# Building a minibinder against the strands and loops of a cyanobacterial aldolase

How does a helical protein grip a surface where greasy side chains sit among charges and exposed backbone? It has to cover the nonpolar patches while giving a partner to the polar groups it takes away from water. That is the problem at this site on a keto-hydroxyglutarate-aldolase/keto-deoxy-phosphogluconate aldolase from Cyanophyceae.

Target sequence: MSNVQVSICIDDAHLSQIEQIAQKLQSSGMKVTQTLANIGIINGSISSEQLNHIAQIEGVETVERQQTYQLNPPSSHIQ

Starting binder, 67 residues: SELKEKVELLKELLKEGKYSEEDVKEIMEPFREIMPGSMDKALEIFEKNGSEEVMKEILEFAESMAQ

Predicted starting complex, target first:
């Protein structure tokens, strides 16, 4: 199991509750690193096993995993 | 790196206080490859509310991806 970087998009109806939702995400095991209240996004990391749970929290519209665009370690050759 | 160059461009736009939706969308395109859904939502909000506060949060989001 591994932790993944995620962005949590908050639906418009719950934007005023974004800090309360961030607390619920933390209680569910998410390490919250940013709460961007004006664009309705909460960033952080969480174990991949918890993704389905946090996706069901009221006010969470989407849970998006970060793509690995910028870096892959050059030592990724495995035999 | 390309992402860090784009972050610097966003900082310049914020400092000038004059930015078009098209300029921001163009700069943010590589970030959309990393977080397509979340970035599309952020840019939609920017389109409706291009306030300095929204732009600062777009920059903060981009910075976190460029690390």
């Amino acid at each position: 199991m591994s932790n993944v970087q995620v962005s949590i998009c908050i639906d418009d109806a719950h934007l005023s509750q974004i800090e309360q939702i961030a607390q619920k995400l933390q209680s569910s095991g998410m390490k919250v690193t940013q709460t961007l209240a004006n664009i309705g996004i909460i960033n952080g990391s969480i174990s991949s096993e918890q993704l389905n749970h946090i996706a069901q929290i009221e006010g969470v519209e989407t849970v998006e995993r970060q793509q690995t665009y910028q870096l892959n370690p050059p030592s990724s050759h495995i035999q | 790196s390309e992402l860090k160059e784009k972050v610097e461009l966003l900082k310049e736009l914020l400092k000038e206080g004059k930015y078009s939706e098209e300029d921001v969308k163009e700069i943010m395109e590589p970030f959309r490859e990393i977080m397509p859904g979340s970035m599309d939502k952020a840019l939609e909000i920017f389109e409706k509310n291009g306030s300095e506060e929204v732009m600062k949060e777009i920059l903060e989001f981009a910075e976190s991806m460029a690390q």

All structures here are predicted, and the binding changes come from computation, with nothing measured. Each candidate is made from the best design so far and compared with it.

## Helix 3 and the strand surface

The first candidate combines E33I, S38Y and F61M, which are predicted to hurt binding badly. Binder S38 hydrogen-bonds to target E64 through both side chain and backbone. Tyrosine keeps only the backbone bond and leans on target I39 and I41, while binder M61 loses phenylalanine's contact with that same I41. Binder I33 reaches target Y69 and L71, but backbone hydrogen bonds involving target I10 and Q34 disappear, suggesting a disturbed fit.

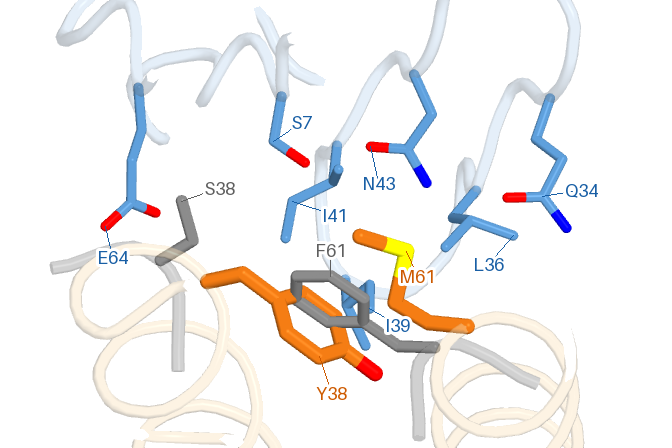
F61M and S38Y near target L36, I39, I41 and E64, with old side chains gray, new ones orange and target residues blue. The close-ups each come from a single predicted structure, whose polar contacts are dashed; a bond that most other predictions lack is treated as absent in the text.

With E33Y and S38F, predicted affinity goes sharply down. Binder Y33 trades a faint touch on target Y69 for L71, and F38 settles against target I39 and I41. Binder F61, unchanged this time, again loses target I41. A ring at 38 may be crowding it out.

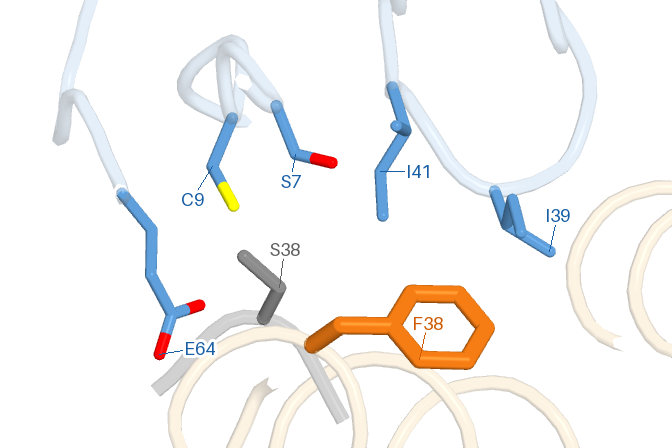
S38F with target S7, C9, I39, I41 and E64.

The G37R, K41W and E57R variant is predicted to bind far worse. No reliable pose emerges, so we can only read what is given up. Binder G37 offers just a backbone bond to target E64, but K41 forms salt bridges with target D12 and E61 and bonds to the I10 backbone. Binder E57 accepts hydrogen bonds from the target's A37–I39 loop. Neither tryptophan nor arginine is a natural stand-in for those roles.

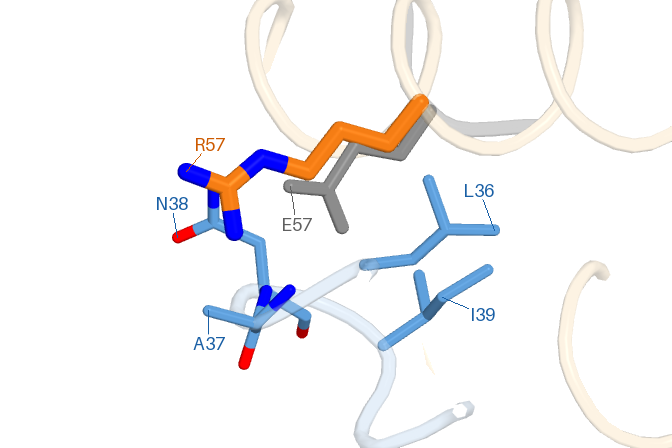
E57R, laid onto the earlier design's pose, with target L36, A37, N38 and I39.

Next come L3A and A42I, which are expected to hurt binding. Binder A3 picks up target Y69, and I42 presses on target I39 and I41, which alanine only grazes. Meanwhile binder E60 loses its backbone bond to target Q34, and F61 leaves target N43. The added bulk may push helix 4 aside.

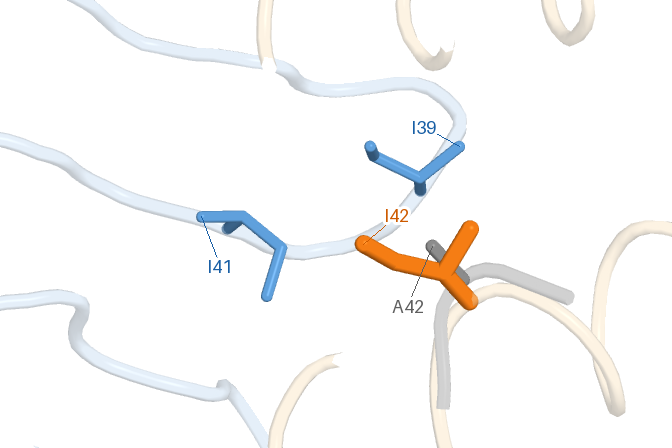
A42I with target I39 and I41.

## Helix 4 and the target's L36–I39 stretch

E2F with E53L leaves predicted affinity about level. Binder position 2 has no lasting target contact before or after, and position 53 only brushes target N38. Nonpolar side chains presumably offer little where they have nothing to cover.

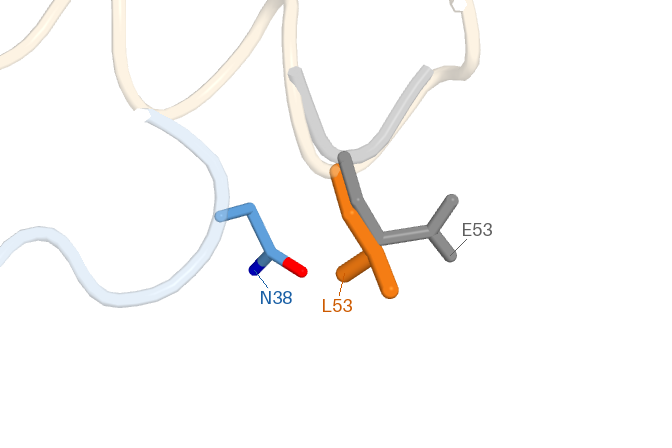
E53L beside target N38.

For the E2Y, E53L and E57T variant, the interface is modelled to bind worse. Binder Y2 stays clear of the target, and L53 now rests on target N38. Binder T57 still hydrogen-bonds to the N38 side chain but loses all of glutamate's bonds to the loop backbone. Given the previous candidate, that loss is the likeliest cause, although position 2 also differs.

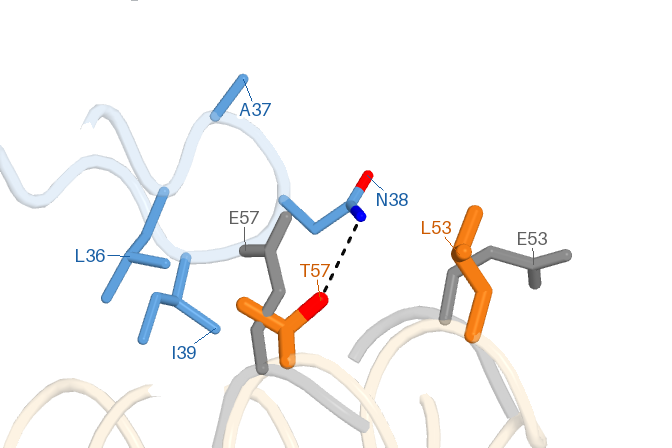
E57T and E53L with target L36, A37, N38 and I39.

Together, E33D, E53D and E60Q neither help nor hurt predicted binding. The shorter aspartates give up a faint contact with target Y69 and keep one with N38. Binder Q60 still lies against target L36, though the backbone bond to Q34 goes. The starting design remains the best so far.

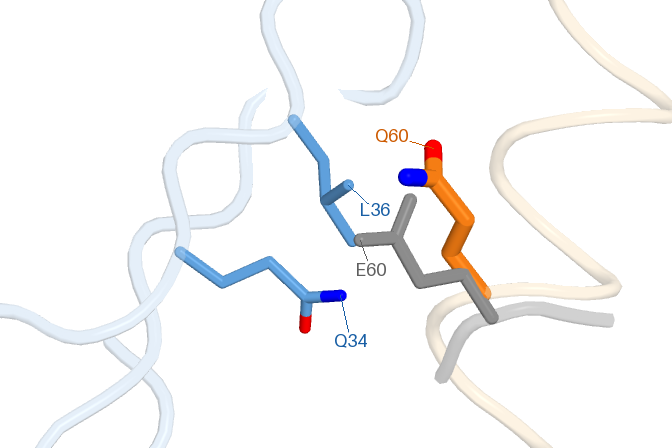
E60Q with target Q34 and L36.

## Around target E64

With L9R and G37R, predicted affinity goes up, and both substitutions are carried forward. Binder position 9 makes no stable target contact either way. R37 keeps glycine's backbone bond to target E64 and adds packing against T62 and E64. A long, positive side chain plausibly suits this acidic spot, so the earlier collapse with G37R more likely came from its companions.

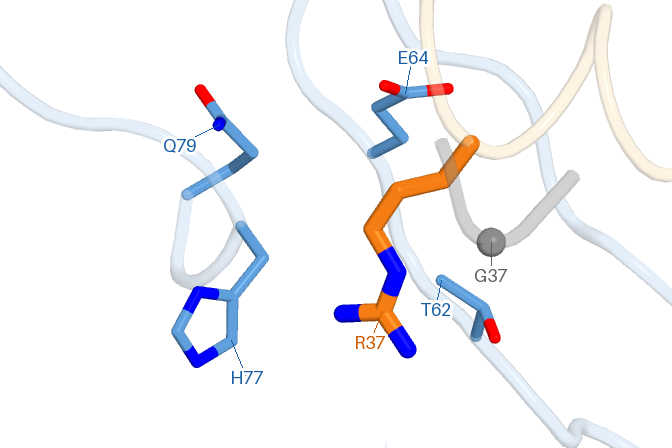
G37R with target T62, E64, H77 and Q79.

The M35A and S38A variant is predicted to bind better, and becomes the best design so far. Binder M35 spreads across target V6, S7 and E64–Q66, whereas alanine hardly reaches the surface. Binder A38 drops serine's side-chain bond to target E64 but retains the backbone one. In exchange, binder P30 now meets target Y69, and P36 meets E64. Trimming side chains may let the binder settle more comfortably.

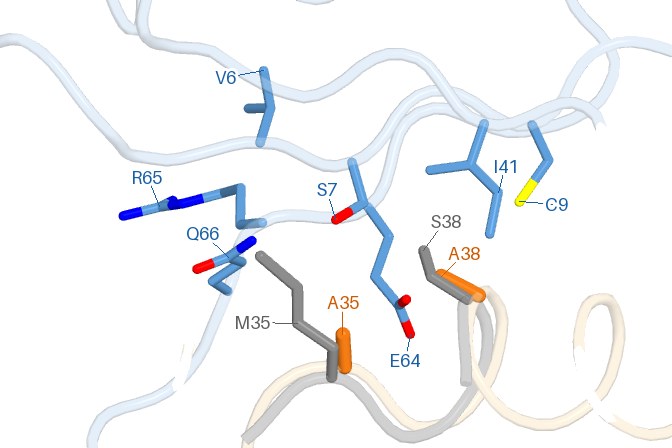
M35A and S38A with target S7, C9, I41, E64, R65 and Q66.

## Helix 2 and the flanks of the site

The pair P30K and A35N is predicted to hurt binding severely. Binder N35 gains a hydrogen bond to target S7 and packs against E64 and Q66, but K30 abandons proline's contact with target Y69. Binder E2 loses its hydrogen bond to Y69 too, P36 leaves target E64, and E60 loses its bond to Q34. The new polar contact apparently cannot cover these losses.

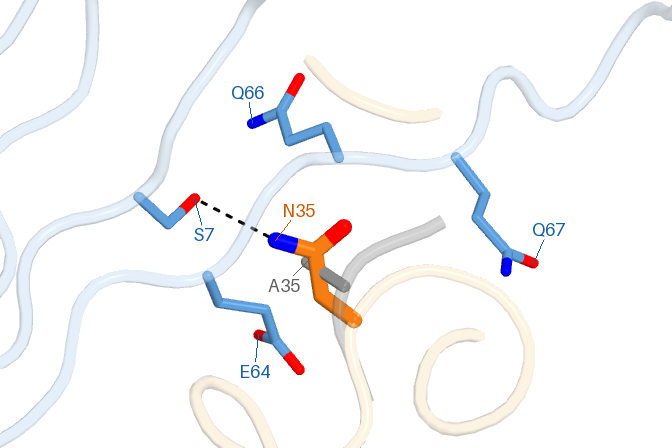
A35N with target S7, E64, Q66 and Q67.

I34L, R37G and E60Q send computed affinity far down. Binder L34 preserves the backbone pairing with target Q67 but loses isoleucine's packing on Q66 and Y69. Binder E2, L3 and P30 also let go of Y69. Glycine at 37 removes arginine's packing on target T62 and E64, while Q60 keeps glutamate's contacts. Both the isoleucine's shape and the arginine may matter.

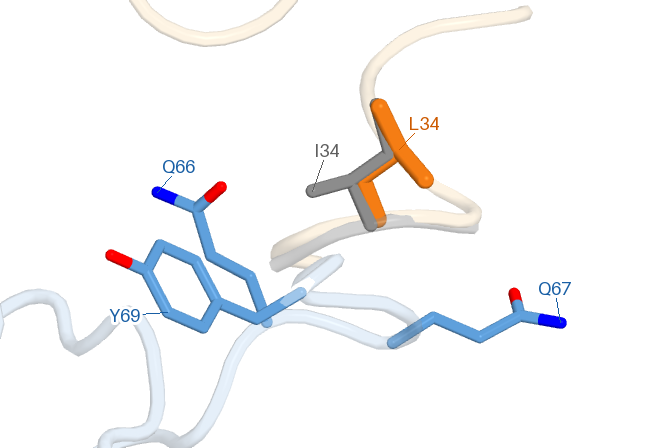
I34L with target Q66, Q67 and Y69.

For R37G, E57D and S64A, the model predicts an interface that binds worse. Arginine's packing is lost again. Binder D57 bonds to the backbone of target A37 and N38 but no longer I39, and A64 cannot make serine's hydrogen bond to target Q34. Binder P30 also leaves target Y69, so the blame is hard to divide.

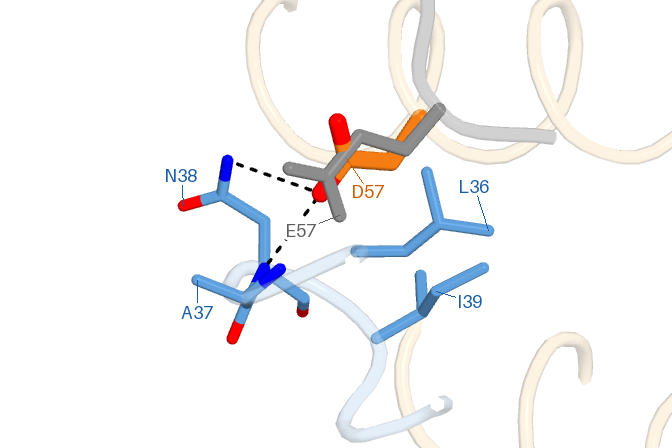
E57D with target L36, A37, N38 and I39.

## Helices 3 and 4 around target I39

A42T and E57H neither help nor hurt binding in the prediction. Binder T42 rests on target I39, this time without F61 losing contacts. Binder H57 lies along the target loop and bonds to both the backbone and side chain of N38. A negative charge therefore seems optional at 57.

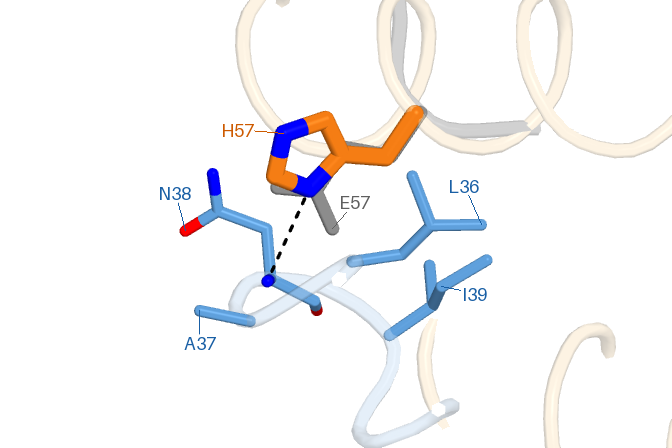
E57H with target L36, A37, N38 and I39.

With P36S, I45M and E60K, predicted affinity rises, and all three join the best design so far. Binder S36 replaces proline's packing with a backbone hydrogen bond to target E64, made possible by an amide NH that proline lacks. Binder M45 still covers target I39, and K60 keeps its contacts with target Q34 and L36. Binder K48 also gains a salt bridge with target D12. The new polar links may explain the gain, but no substitution is tested alone.

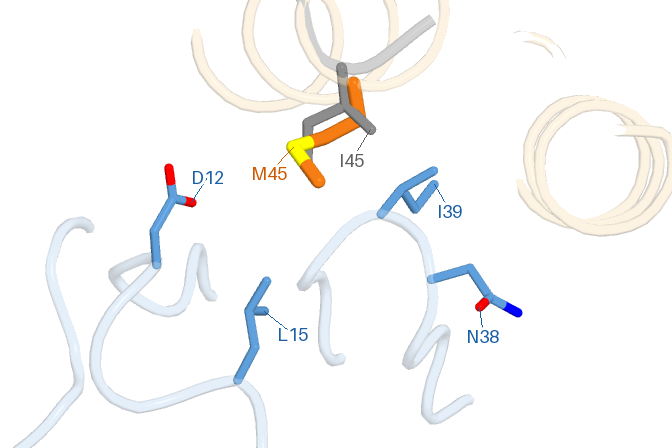
I45M with target D12, L15, N38 and I39.

The A38V and S64D variant is modelled to bind much worse. Binder V38 keeps the backbone bond to target E64 and adds contacts with S7, C9 and I41. Binder D64 touches target Q34 but loses serine's hydrogen bond. Either could be costly, though valine fits the pattern of the rings at 38: more contact may simply mean crowding.

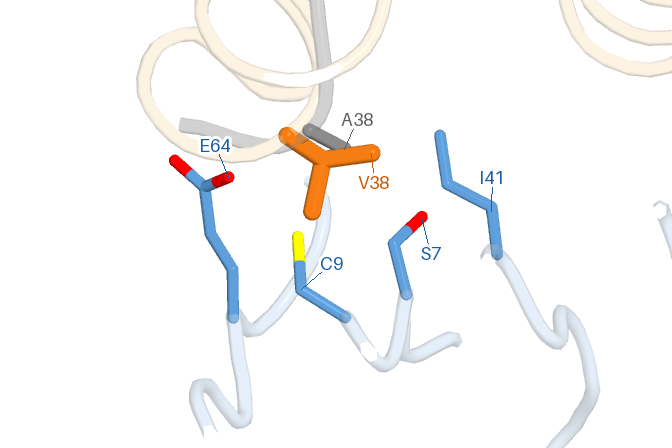
A38V with target S7, C9, I41 and E64.

E57D and M65L have no clear effect on predicted binding. Binder D57 keeps its bonds to target N38, backbone included, while losing those to A37 and I39. Position 65 only skims target Q66 either way. Aspartate looks tolerable, so its earlier setback probably owed more to R37G or S64A.

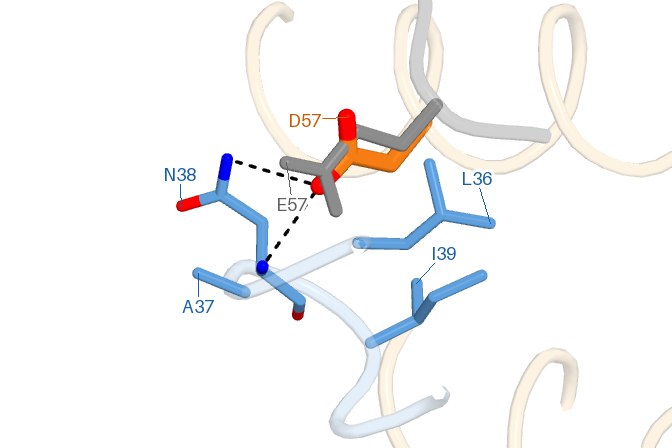
E57D with target L36, A37, N38 and I39.

## The whole interface

The best design overall carries L9R, M35A, P36S, G37R, S38A, I45M and E60K. It is predicted to bind far better than the start, with a confidently modelled interface.

Final sequence: SELKEKVERLKELLKEGKYSEEDVKEIMEPFREIASRAMDKALEMFEKNGSEEVMKEILKFAESMAQ

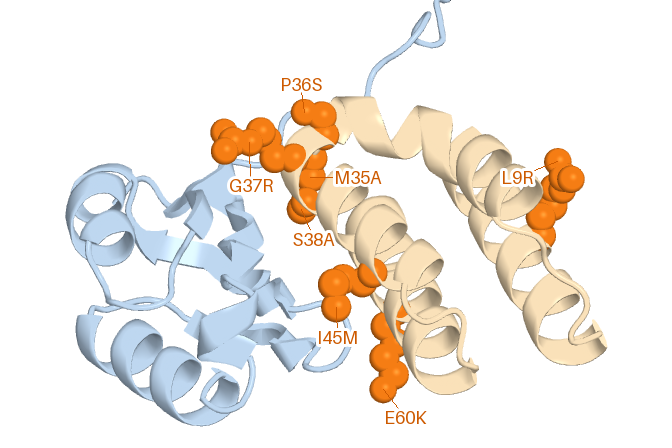
The final complex, with the target pale blue, the binder pale orange and side chains that differ from the start as orange spheres.

## What this target wants

The predictions favor a binder that presents the backbone of positions 36–38 to target E64, with alanine at 35, serine at 36, arginine at 37 and alanine at 38. Lysines at binder 41 and 48 answer target D12. Binder 57 does best with a side chain that bonds to the backbone of target N38, as glutamate, aspartate and histidine do here.

Nonpolar packing comes from binder P30 and I34 on target Y69, M45 on I39, and F61 on L36 and I41. Binder S64 supplies a hydrogen bond to target Q34.

The predictions argue against rings or valine at binder 38, threonine or arginine at 57, and changes that give up K41 or the packing on target Y69. These lessons come from combined substitutions and remain inferences, but they point the same way: extra contact is worth little if it disturbs the existing fit.